Fitting a nanobody to a VbhA domain protein

How can a protein loop grip a surface on which acidic side chains lie beside aromatic rings? Carboxylates need water or polar partners, while ring faces tend to prefer nonpolar company. This is the problem posed by a largely helical site on the antitoxin VbhA domain-containing protein of Corynebacterium auriscanis. All structures and binding changes here are computed by a model's assessment of each interface, and none is measured.

Target: MLTDREVYRWLDGRIPASVDRTSALNDLDADEDEEAVMSLVAEAFEEGELSLEIVETLKREYPESGYPLESIEWYERQIIENSFEK

Starting nanobody: QVQLVETGGGLVQAGGSLRLSCAASGRIFGRYGMAWFRQAPGTEREFVALIQSNGKTQYADSVKGRFVISRDNDKNMAYLQMNSLKSEDTAIYYCGAKFEFMRRRLENAKRYIYWGQGTQVTVSS

A model of the two together, with the target as the first chain:
Amino acid sequence: MLTDREVYRWLDGRIPASVDRTSALNDLDADEDEEAVMSLVAEAFEEGELSLEIVETLKREYPESGYPLESIEWYERQIIENSFEK
Amino acid sequence: QVQLVETGGGLVQAGGSLRLSCAASGRIFGRYGMAWFRQAPGTEREFVALIQSNGKTQYADSVKGRFVISRDNDKNMAYLQMNSLKSEDTAIYYCGAKFEFMRRRLENAKRYIYWGQGTQVTVSS
Repeated sequence: MLTDREVYRWLDGRIPASVDRTSALNDLDADEDEEAVMSLVAEAFEEGELSLEIVETLKREYPESGYPLESIEWYERQIIENSFEK
Repeated sequence: QVQLVETGGGLVQAGGSLRLSCAASGRIFGRYGMAWFRQAPGTEREFVALIQSNGKTQYADSVKGRFVISRDNDKNMAYLQMNSLKSEDTAIYYCGAKFEFMRRRLENAKRYIYWGQGTQVTVSS
């Protein structure tokens, strides 16, 4: 299992530099590493840069019921629903 | 799982005040921003106010200066103090919750994952 900081670095490497990191970096500066991951997920989603492949990895790293898996599954549903709305 | 329950709605004369309450169940308060929306017949759900877990607030222009949103993290409660009520404030008021890390387009109801069943506010002239 990766630490939250390691998950962040992995995610950062898969998201284009154009996605705004400001909120995520503020979370890292506050030692809120799990929140930093989810802040970057949220920004990637808004720019259309959150893929189902990334979601699958996040579900494996955060497998326990509740937060943050609950939010990851919510993003999954949004990606799927948006694909039907095209 | 999070359940939200609104209370405090009712009939009030124009110029009067009401205080709405939203009780949350589950592990909500450190993870969620809390908001109020309202819906009049024949309209879409309209943003009213938001309070983040850190206490930062945002208001719709139509209510700014008249409504005050607050939260009590120890009681898992959010509140909407509504002052100087007008007939156009008549609506069903809904409490909603969003993940705290969502920071864009927070006036959009689609950002809110959990909703209460609503409480009616009726302002008579």

Residues are numbered sequentially along each chain, without an antibody numbering scheme. The nanobody meets the target through its CDR1 and CDR3 loops. Each variant is built on and compared with the incumbent, the best design so far.

Problem. A variant has glutamine in place of Tyr32 in CDR1 and valine in place of Ile113 in CDR3. The tyrosine hydrogen-bonds to target Glu70, and the isoleucine rests on target Trp74. How does it fare?

Solution. It is expected to be a weaker binder and is dropped. The model finds no reliable pose, so neither mutation can be singled out.

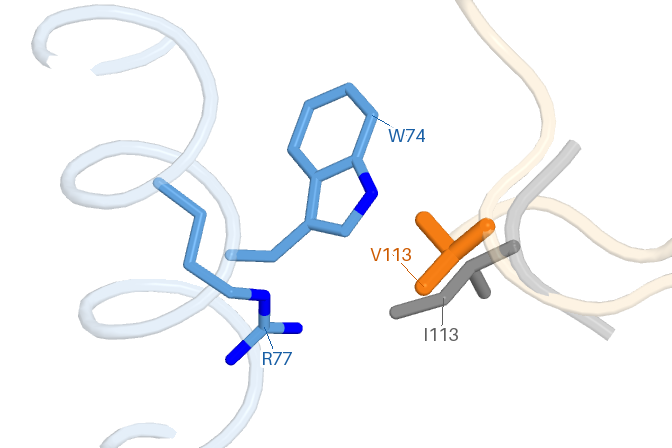
Valine in place of Ile113 near target Trp74 and Arg77, with the old side chain gray, the new one orange and target residues blue. Only one of the repeated predictions is pictured each time, with dashes for its possible hydrogen bonds; the text counts only contacts that most of the models share.

Problem. Arg31 in CDR1 forms salt bridges with target Glu34 and Glu35 and leans on Tyr67. Phe101 in CDR3 nestles among target Met38, Ala42, Tyr67, Ser71 and Tyr75. What follows from phenylalanine in place of Arg31 and tyrosine in place of Phe101?

Solution. Predicted binding is about unchanged, so the incumbent stays. Phe31 keeps the contact with target Tyr67, and Tyr101 lies against target Met38 and Ser39. Binder Arg103 leaves target Ser23, Asp27 and Ser39 for Glu43. The salt bridges of Arg31 appear dispensable in this combination.

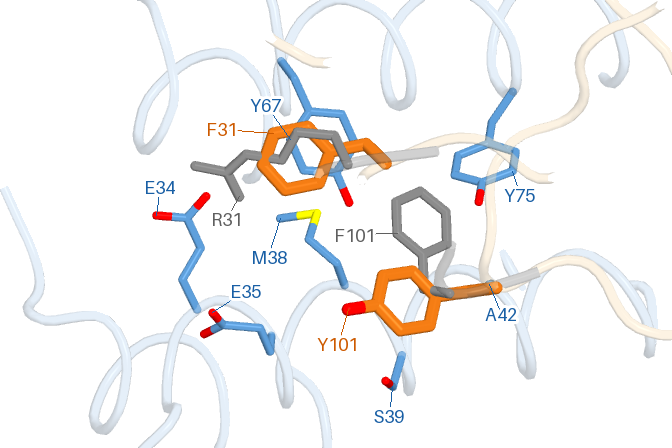
Phenylalanine in place of Arg31 and tyrosine in place of Phe101, with target Glu34, Glu35, Met38, Ser39 and Tyr67.

Problem. Lys56 in CDR2 has no steady contact with the target. Does aspartate in place of Lys56 matter?

Solution. The variant is expected to be a stronger binder and becomes the incumbent. Asp56 also stays clear of the target. Binder Arg104 swaps target Glu47 for Asp20, and binder Arg103 loses its salt bridge to target Asp27. These shifts do not readily explain the gain.

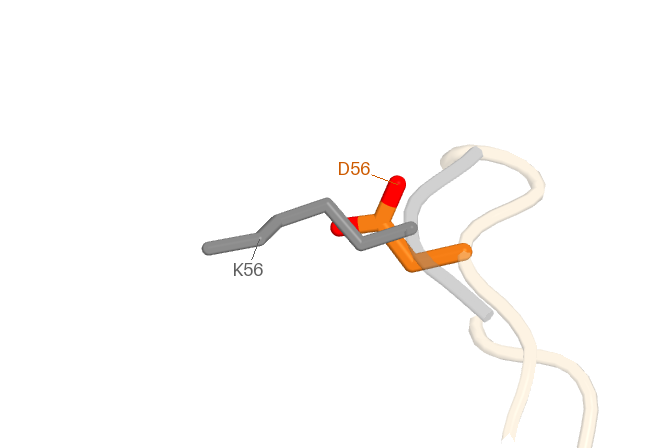
Aspartate in place of Lys56, with no target residue near enough to draw.

Problem. Arg31 now pairs with target Glu35 and touches Tyr67, while Arg105 in CDR3 pairs with target Glu46. What comes of methionine in place of Arg31 and lysine in place of Arg105?

Solution. A far weaker binder is expected, with no dependable pose, and the incumbent remains. Methionine offers neither a charge nor a ring, and lysine has less reach than arginine, so either could contribute.

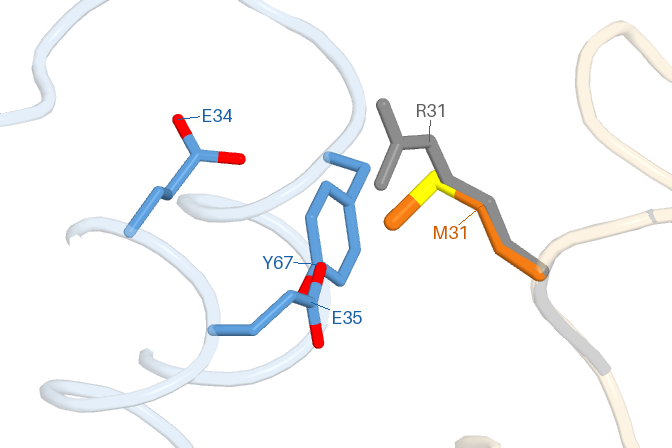
Methionine in place of Arg31, overlaid on the earlier design's pose, with target Glu34, Glu35 and Tyr67.

Problem. In CDR3, Phe99 sits against target Tyr67, Glu70, Ser71 and Trp74, Lys110 grazes Trp74, and Tyr114 hydrogen-bonds to Glu70. What is the effect of leucine in place of Phe99, serine in place of Lys110 and phenylalanine in place of Tyr114?

Solution. This variant is set aside, as it is expected to be a much weaker binder. Its placement is uncertain. Losing the ring at 99 and the hydroxyl at 114 may both hurt, but the mutations cannot be separated.

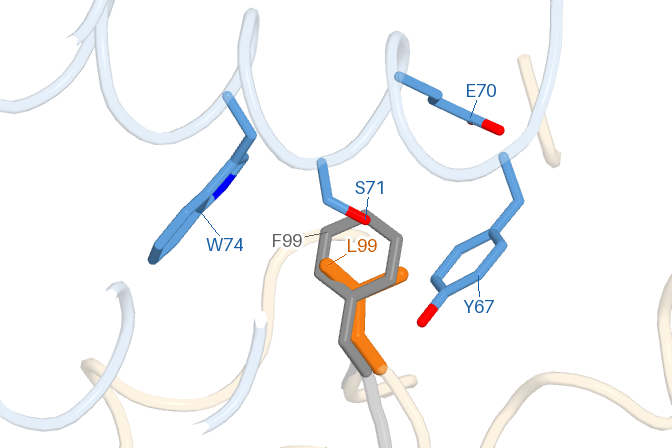
Leucine in place of Phe99, with target Tyr67, Glu70, Ser71 and Trp74.

Problem. Phe101 still occupies its niche by target Met38 and Tyr75. Arg104 bridges to target Asp20 and Glu43 and lies along Glu46. How does tyrosine in place of both Phe101 and Arg104 compare?

Solution. It is expected to be a weaker binder, and the incumbent holds. No trustworthy pose emerges. Since Tyr101 was tolerated in another combination, suspicion falls on removing a positive charge from among the target's carboxylates.

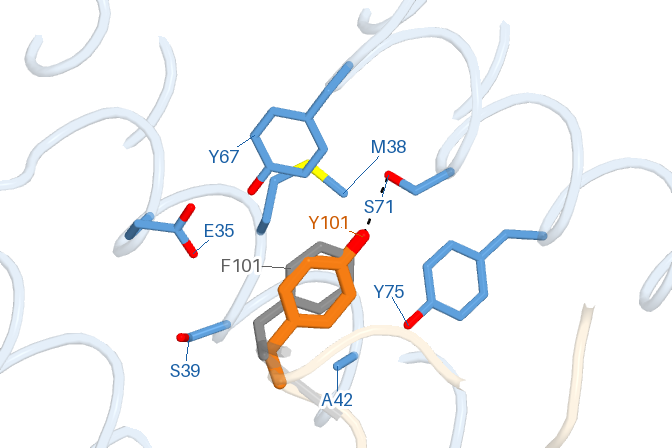
Tyrosine in place of Phe101, with target Met38, Ser39, Ala42, Tyr67 and Tyr75.

Problem. Take serine in place of Arg31, histidine in place of Tyr32 and tyrosine in place of Phe101. The old residues engage target Glu35 and Tyr67, Glu70, and the Met38 niche, respectively. What results?

Solution. The expectation is a far weaker binder, without a settled pose, so nothing is kept. Serine may be too small to cover target Tyr67, and histidine too short to reach target Glu70, though neither is tested alone.

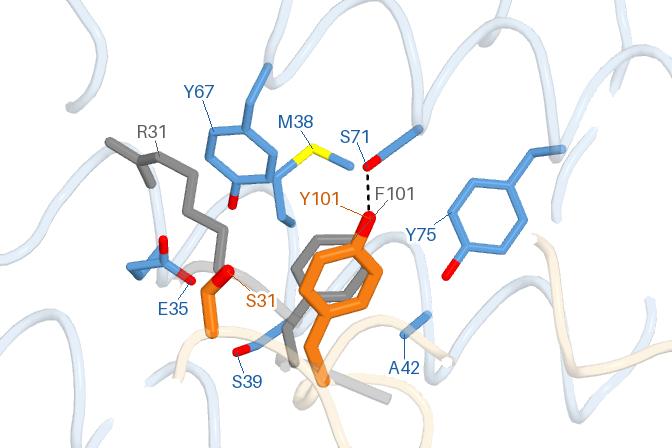
Serine in place of Arg31 and tyrosine in place of Phe101, with target Glu35, Met38, Tyr67 and Tyr75.

Problem. Arg103 touches and hydrogen-bonds to target Ser23, and Tyr114 hydrogen-bonds to target Glu70. What happens with isoleucine in place of Arg103 and histidine in place of Tyr114?

Solution. The variant is expected to be a far weaker binder and is discarded. The model cannot place it with confidence. Isoleucine's side chain cannot hydrogen-bond and histidine lacks tyrosine's reach, so both polar links may suffer.

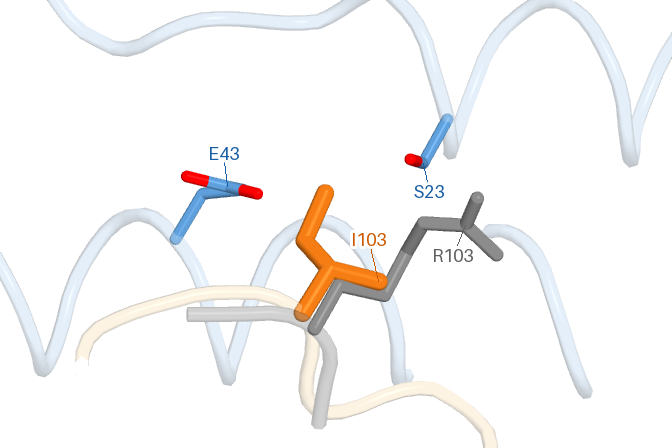
Isoleucine in place of Arg103, with target Ser23 and Glu43.

Problem. Arg111 in CDR3 forms a salt bridge with target Glu46, and Ile113 touches target Trp74. How does the design respond to leucine in place of Arg111 and methionine in place of Ile113?

Solution. The incumbent stands, because a much weaker binder is expected. There is no credible pose to inspect. Leucine cannot pair with a carboxylate, a plausible cost, but methionine may share the blame.

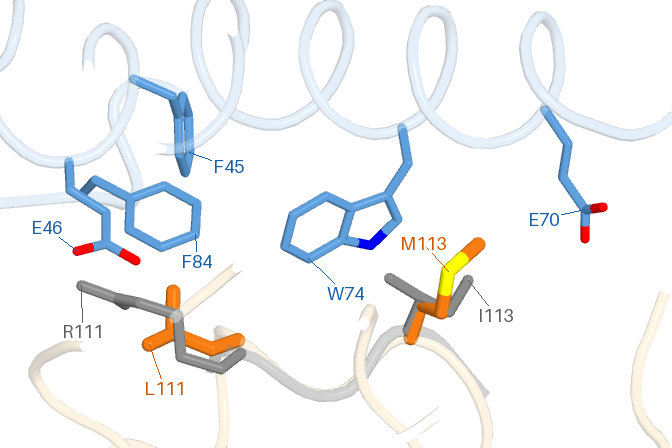
Leucine in place of Arg111 and methionine in place of Ile113, with target Phe45, Glu46, Glu70 and Trp74.

Problem. In CDR3, Phe101 fills the target's Met38 niche, Met102 lies on target Trp74, and Glu107 makes no lasting contact. What do histidine in place of Phe101, leucine in place of Met102 and aspartate in place of Glu107 do?

Solution. Together they are expected to make a stronger binder, and all are carried forward. His101 hydrogen-bonds to target Glu35 and Ser39 while touching Met38. Leu102 settles against target Phe45, Trp74 and Tyr75, and Asp107 remains out of contact. Binder Arg104 returns from target Asp20 to Glu47. A polar ring at the niche's edge and a branched hydrocarbon among the aromatics both look well matched, although the credit cannot be divided.

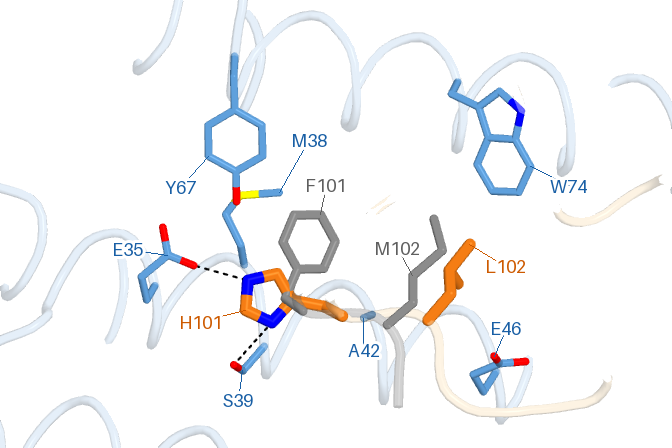
Histidine in place of Phe101 and leucine in place of Met102, with target Glu35, Met38, Ser39 and Trp74.

Problem. Glu100 in CDR3 has no steady partner on the target. What does lysine in place of Glu100 change?

Solution. This variant is expected to be a stronger binder and takes over as incumbent. Lys100 forms a salt bridge with target Glu35. Reversing the charge probably turns a repulsion into an attraction.

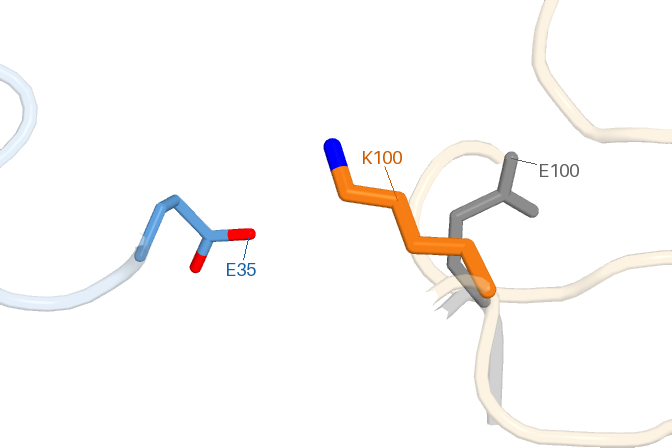
Lysine in place of Glu100, with target Glu35.

Problem. Leu102 lies against target Phe45, Trp74 and Tyr75. How does asparagine in place of Leu102 fare?

Solution. A weaker binder is expected, so leucine stays. Asn102 only brushes target Ala42, Glu46, Trp74 and Tyr75. Binder Lys100 loses its salt bridge, and binder His101 shifts its hydrogen bond from target Ser39 to Ser71. The amide is close to leucine in size, so its polarity is the likely mismatch with these rings.

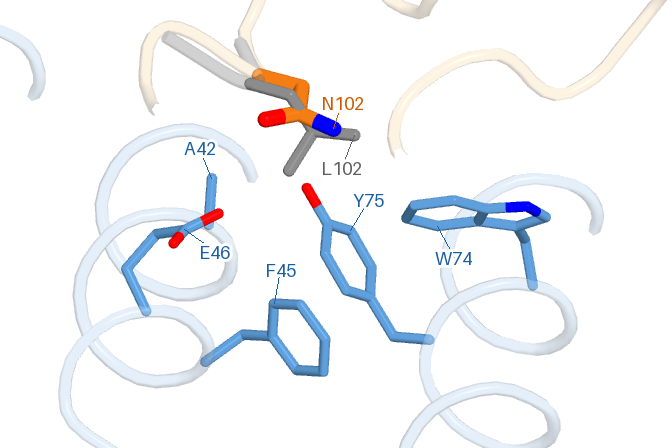
Asparagine in place of Leu102, with target Phe45, Trp74 and Tyr75.

Problem. Ile113 still rests on target Trp74. What about tryptophan in place of Ile113?

Solution. It is expected to be a weaker binder and is not retained. Trp113 touches the same target residue, while binder His101 loses a hydrogen bond to target Tyr67. The extra bulk finds no new partner and may nudge the loop aside.

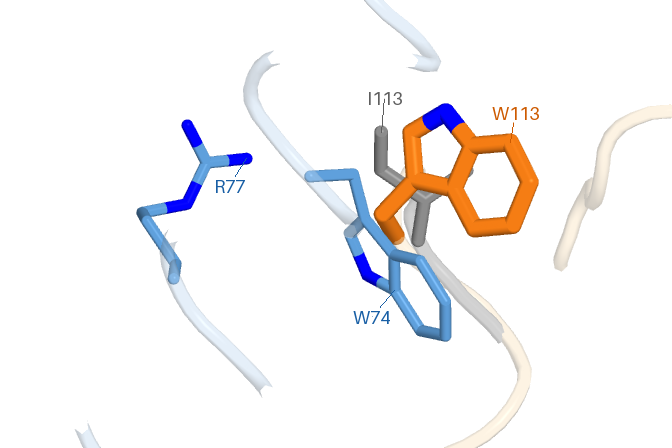
Tryptophan in place of Ile113, with target Trp74 and Arg77.

Problem. By now Arg31 simply leans on target Tyr67, and Arg103 pairs with target Glu43. What follows from tyrosine in place of Arg31 and lysine in place of Arg103?

Solution. The pair is expected to give a stronger binder, which becomes the incumbent. Tyr31 stays against target Tyr67, while Lys103 only skims target Ser23 and Glu46. Binder His101 loses its hydrogen bond to target Tyr67, and binder Arg105 its salt bridge to target Glu46. Ring against ring may help at 31, but the contacts leave the gain largely unexplained.

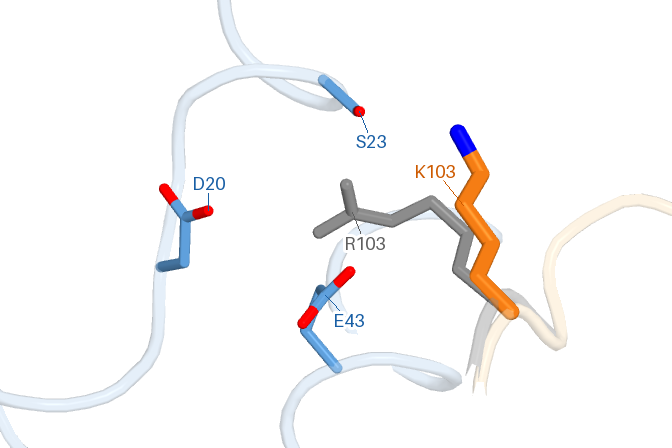
Lysine in place of Arg103, with target Asp20, Ser23 and Glu43.

Problem. Ile28 in CDR1 makes no steady contact, and Ile113 touches target Trp74. How do serine in place of Ile28 and alanine in place of Ile113 affect the design?

Solution. Both are adopted, since the variant is expected to be a stronger binder. Ser28 stays clear of the target, and Ala113 still reaches target Trp74. Binder Leu102 now touches target Glu46, which also gains backbone hydrogen bonds with binder Lys103 and Arg104. A smaller residue at 113 may let CDR3 sit closer, consistent with the tryptophan result, but alanine is not tested alone.

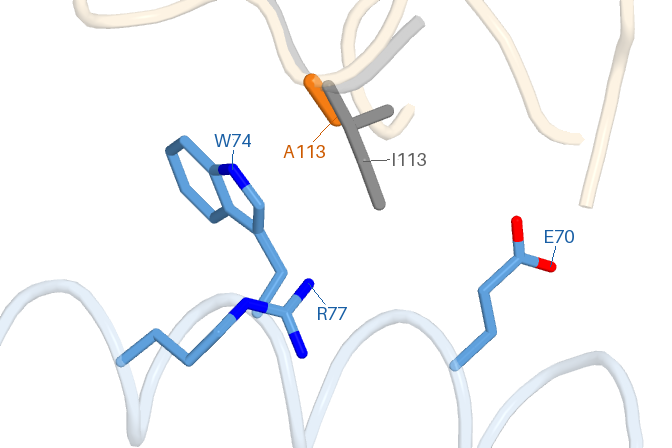
Alanine in place of Ile113, with target Glu70, Trp74 and Arg77.

Problem. Phe99 contacts target Tyr67, Glu70, Ser71 and Trp74. What is the effect of isoleucine in place of Phe99?

Solution. The variant is expected to be a weaker binder, so phenylalanine remains. Ile99 touches target Ser71, Trp74 and Tyr75 but leaves Tyr67 and Glu70. Binder Ser28 gains a hydrogen bond to target Glu70, while binder His101 loses one to target Ser39. A flat ring probably spans this patch better than a branched chain, which also fits the earlier Leu99 variant.

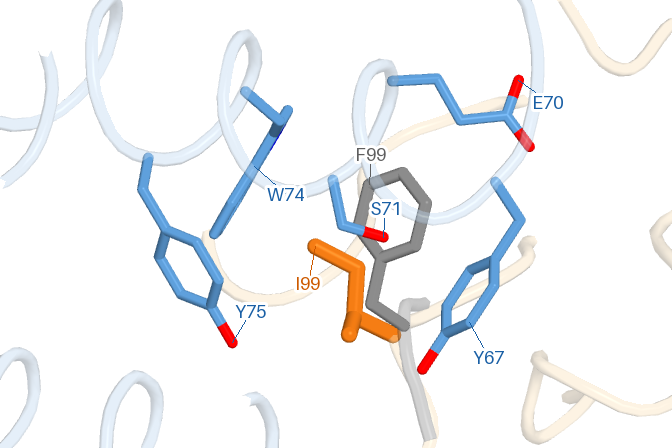
Isoleucine in place of Phe99, with target Tyr67, Glu70, Ser71, Trp74 and Tyr75.

The best design overall is the incumbent that introduced Ser28 and Ala113, and it also carries Tyr31, Asp56, Lys100, His101, Leu102, Lys103 and Asp107. It is expected to be a far stronger binder than the starting nanobody, and its interface is modelled with confidence.

Final nanobody: QVQLVETGGGLVQAGGSLRLSCAASGRSFGYYGMAWFRQAPGTEREFVALIQSNGDTQYADSVKGRFVISRDNDKNMAYLQMNSLKSEDTAIYYCGAKFKHLKRRLDNAKRYAYWGQGTQVTVSS

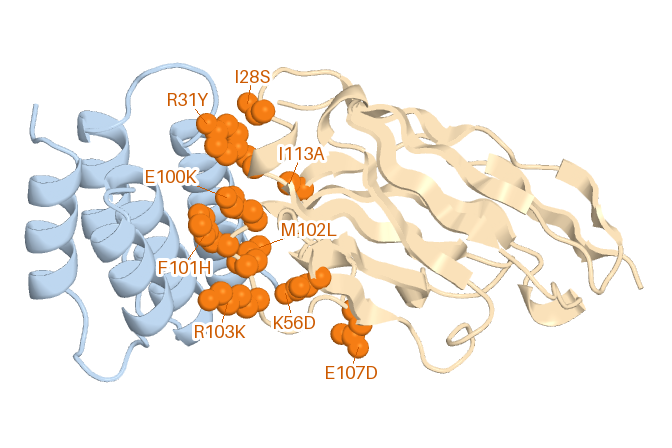
The final complex, with the target pale blue, the binder pale orange and side chains that differ from the start as orange spheres.

The predictions favor a CDR3 that covers the target's rings with nonpolar side chains and meets the surrounding acids with positive charges. Binder Phe99 spans target Tyr67 and Trp74, and binder Leu102 fits against target Phe45, Trp74 and Tyr75. Binder Lys100 pairs with target Glu35, while Lys103, Arg104 and Arg111 serve the target's Glu43, Glu46 and Glu47.

With less certainty, because these positions changed only alongside others, the predictions favor a polar ring at binder position 101 for target Glu35 and Ser39, a small residue at 113, tyrosine at 31 against target Tyr67, and tyrosines at 32 and 114 for target Glu70. They argue against a branched aliphatic residue at 99, an acid at 100, a polar amide at 102 and a bulky ring at 113, and more tentatively against removing the positive charge at 103, 104 or 111.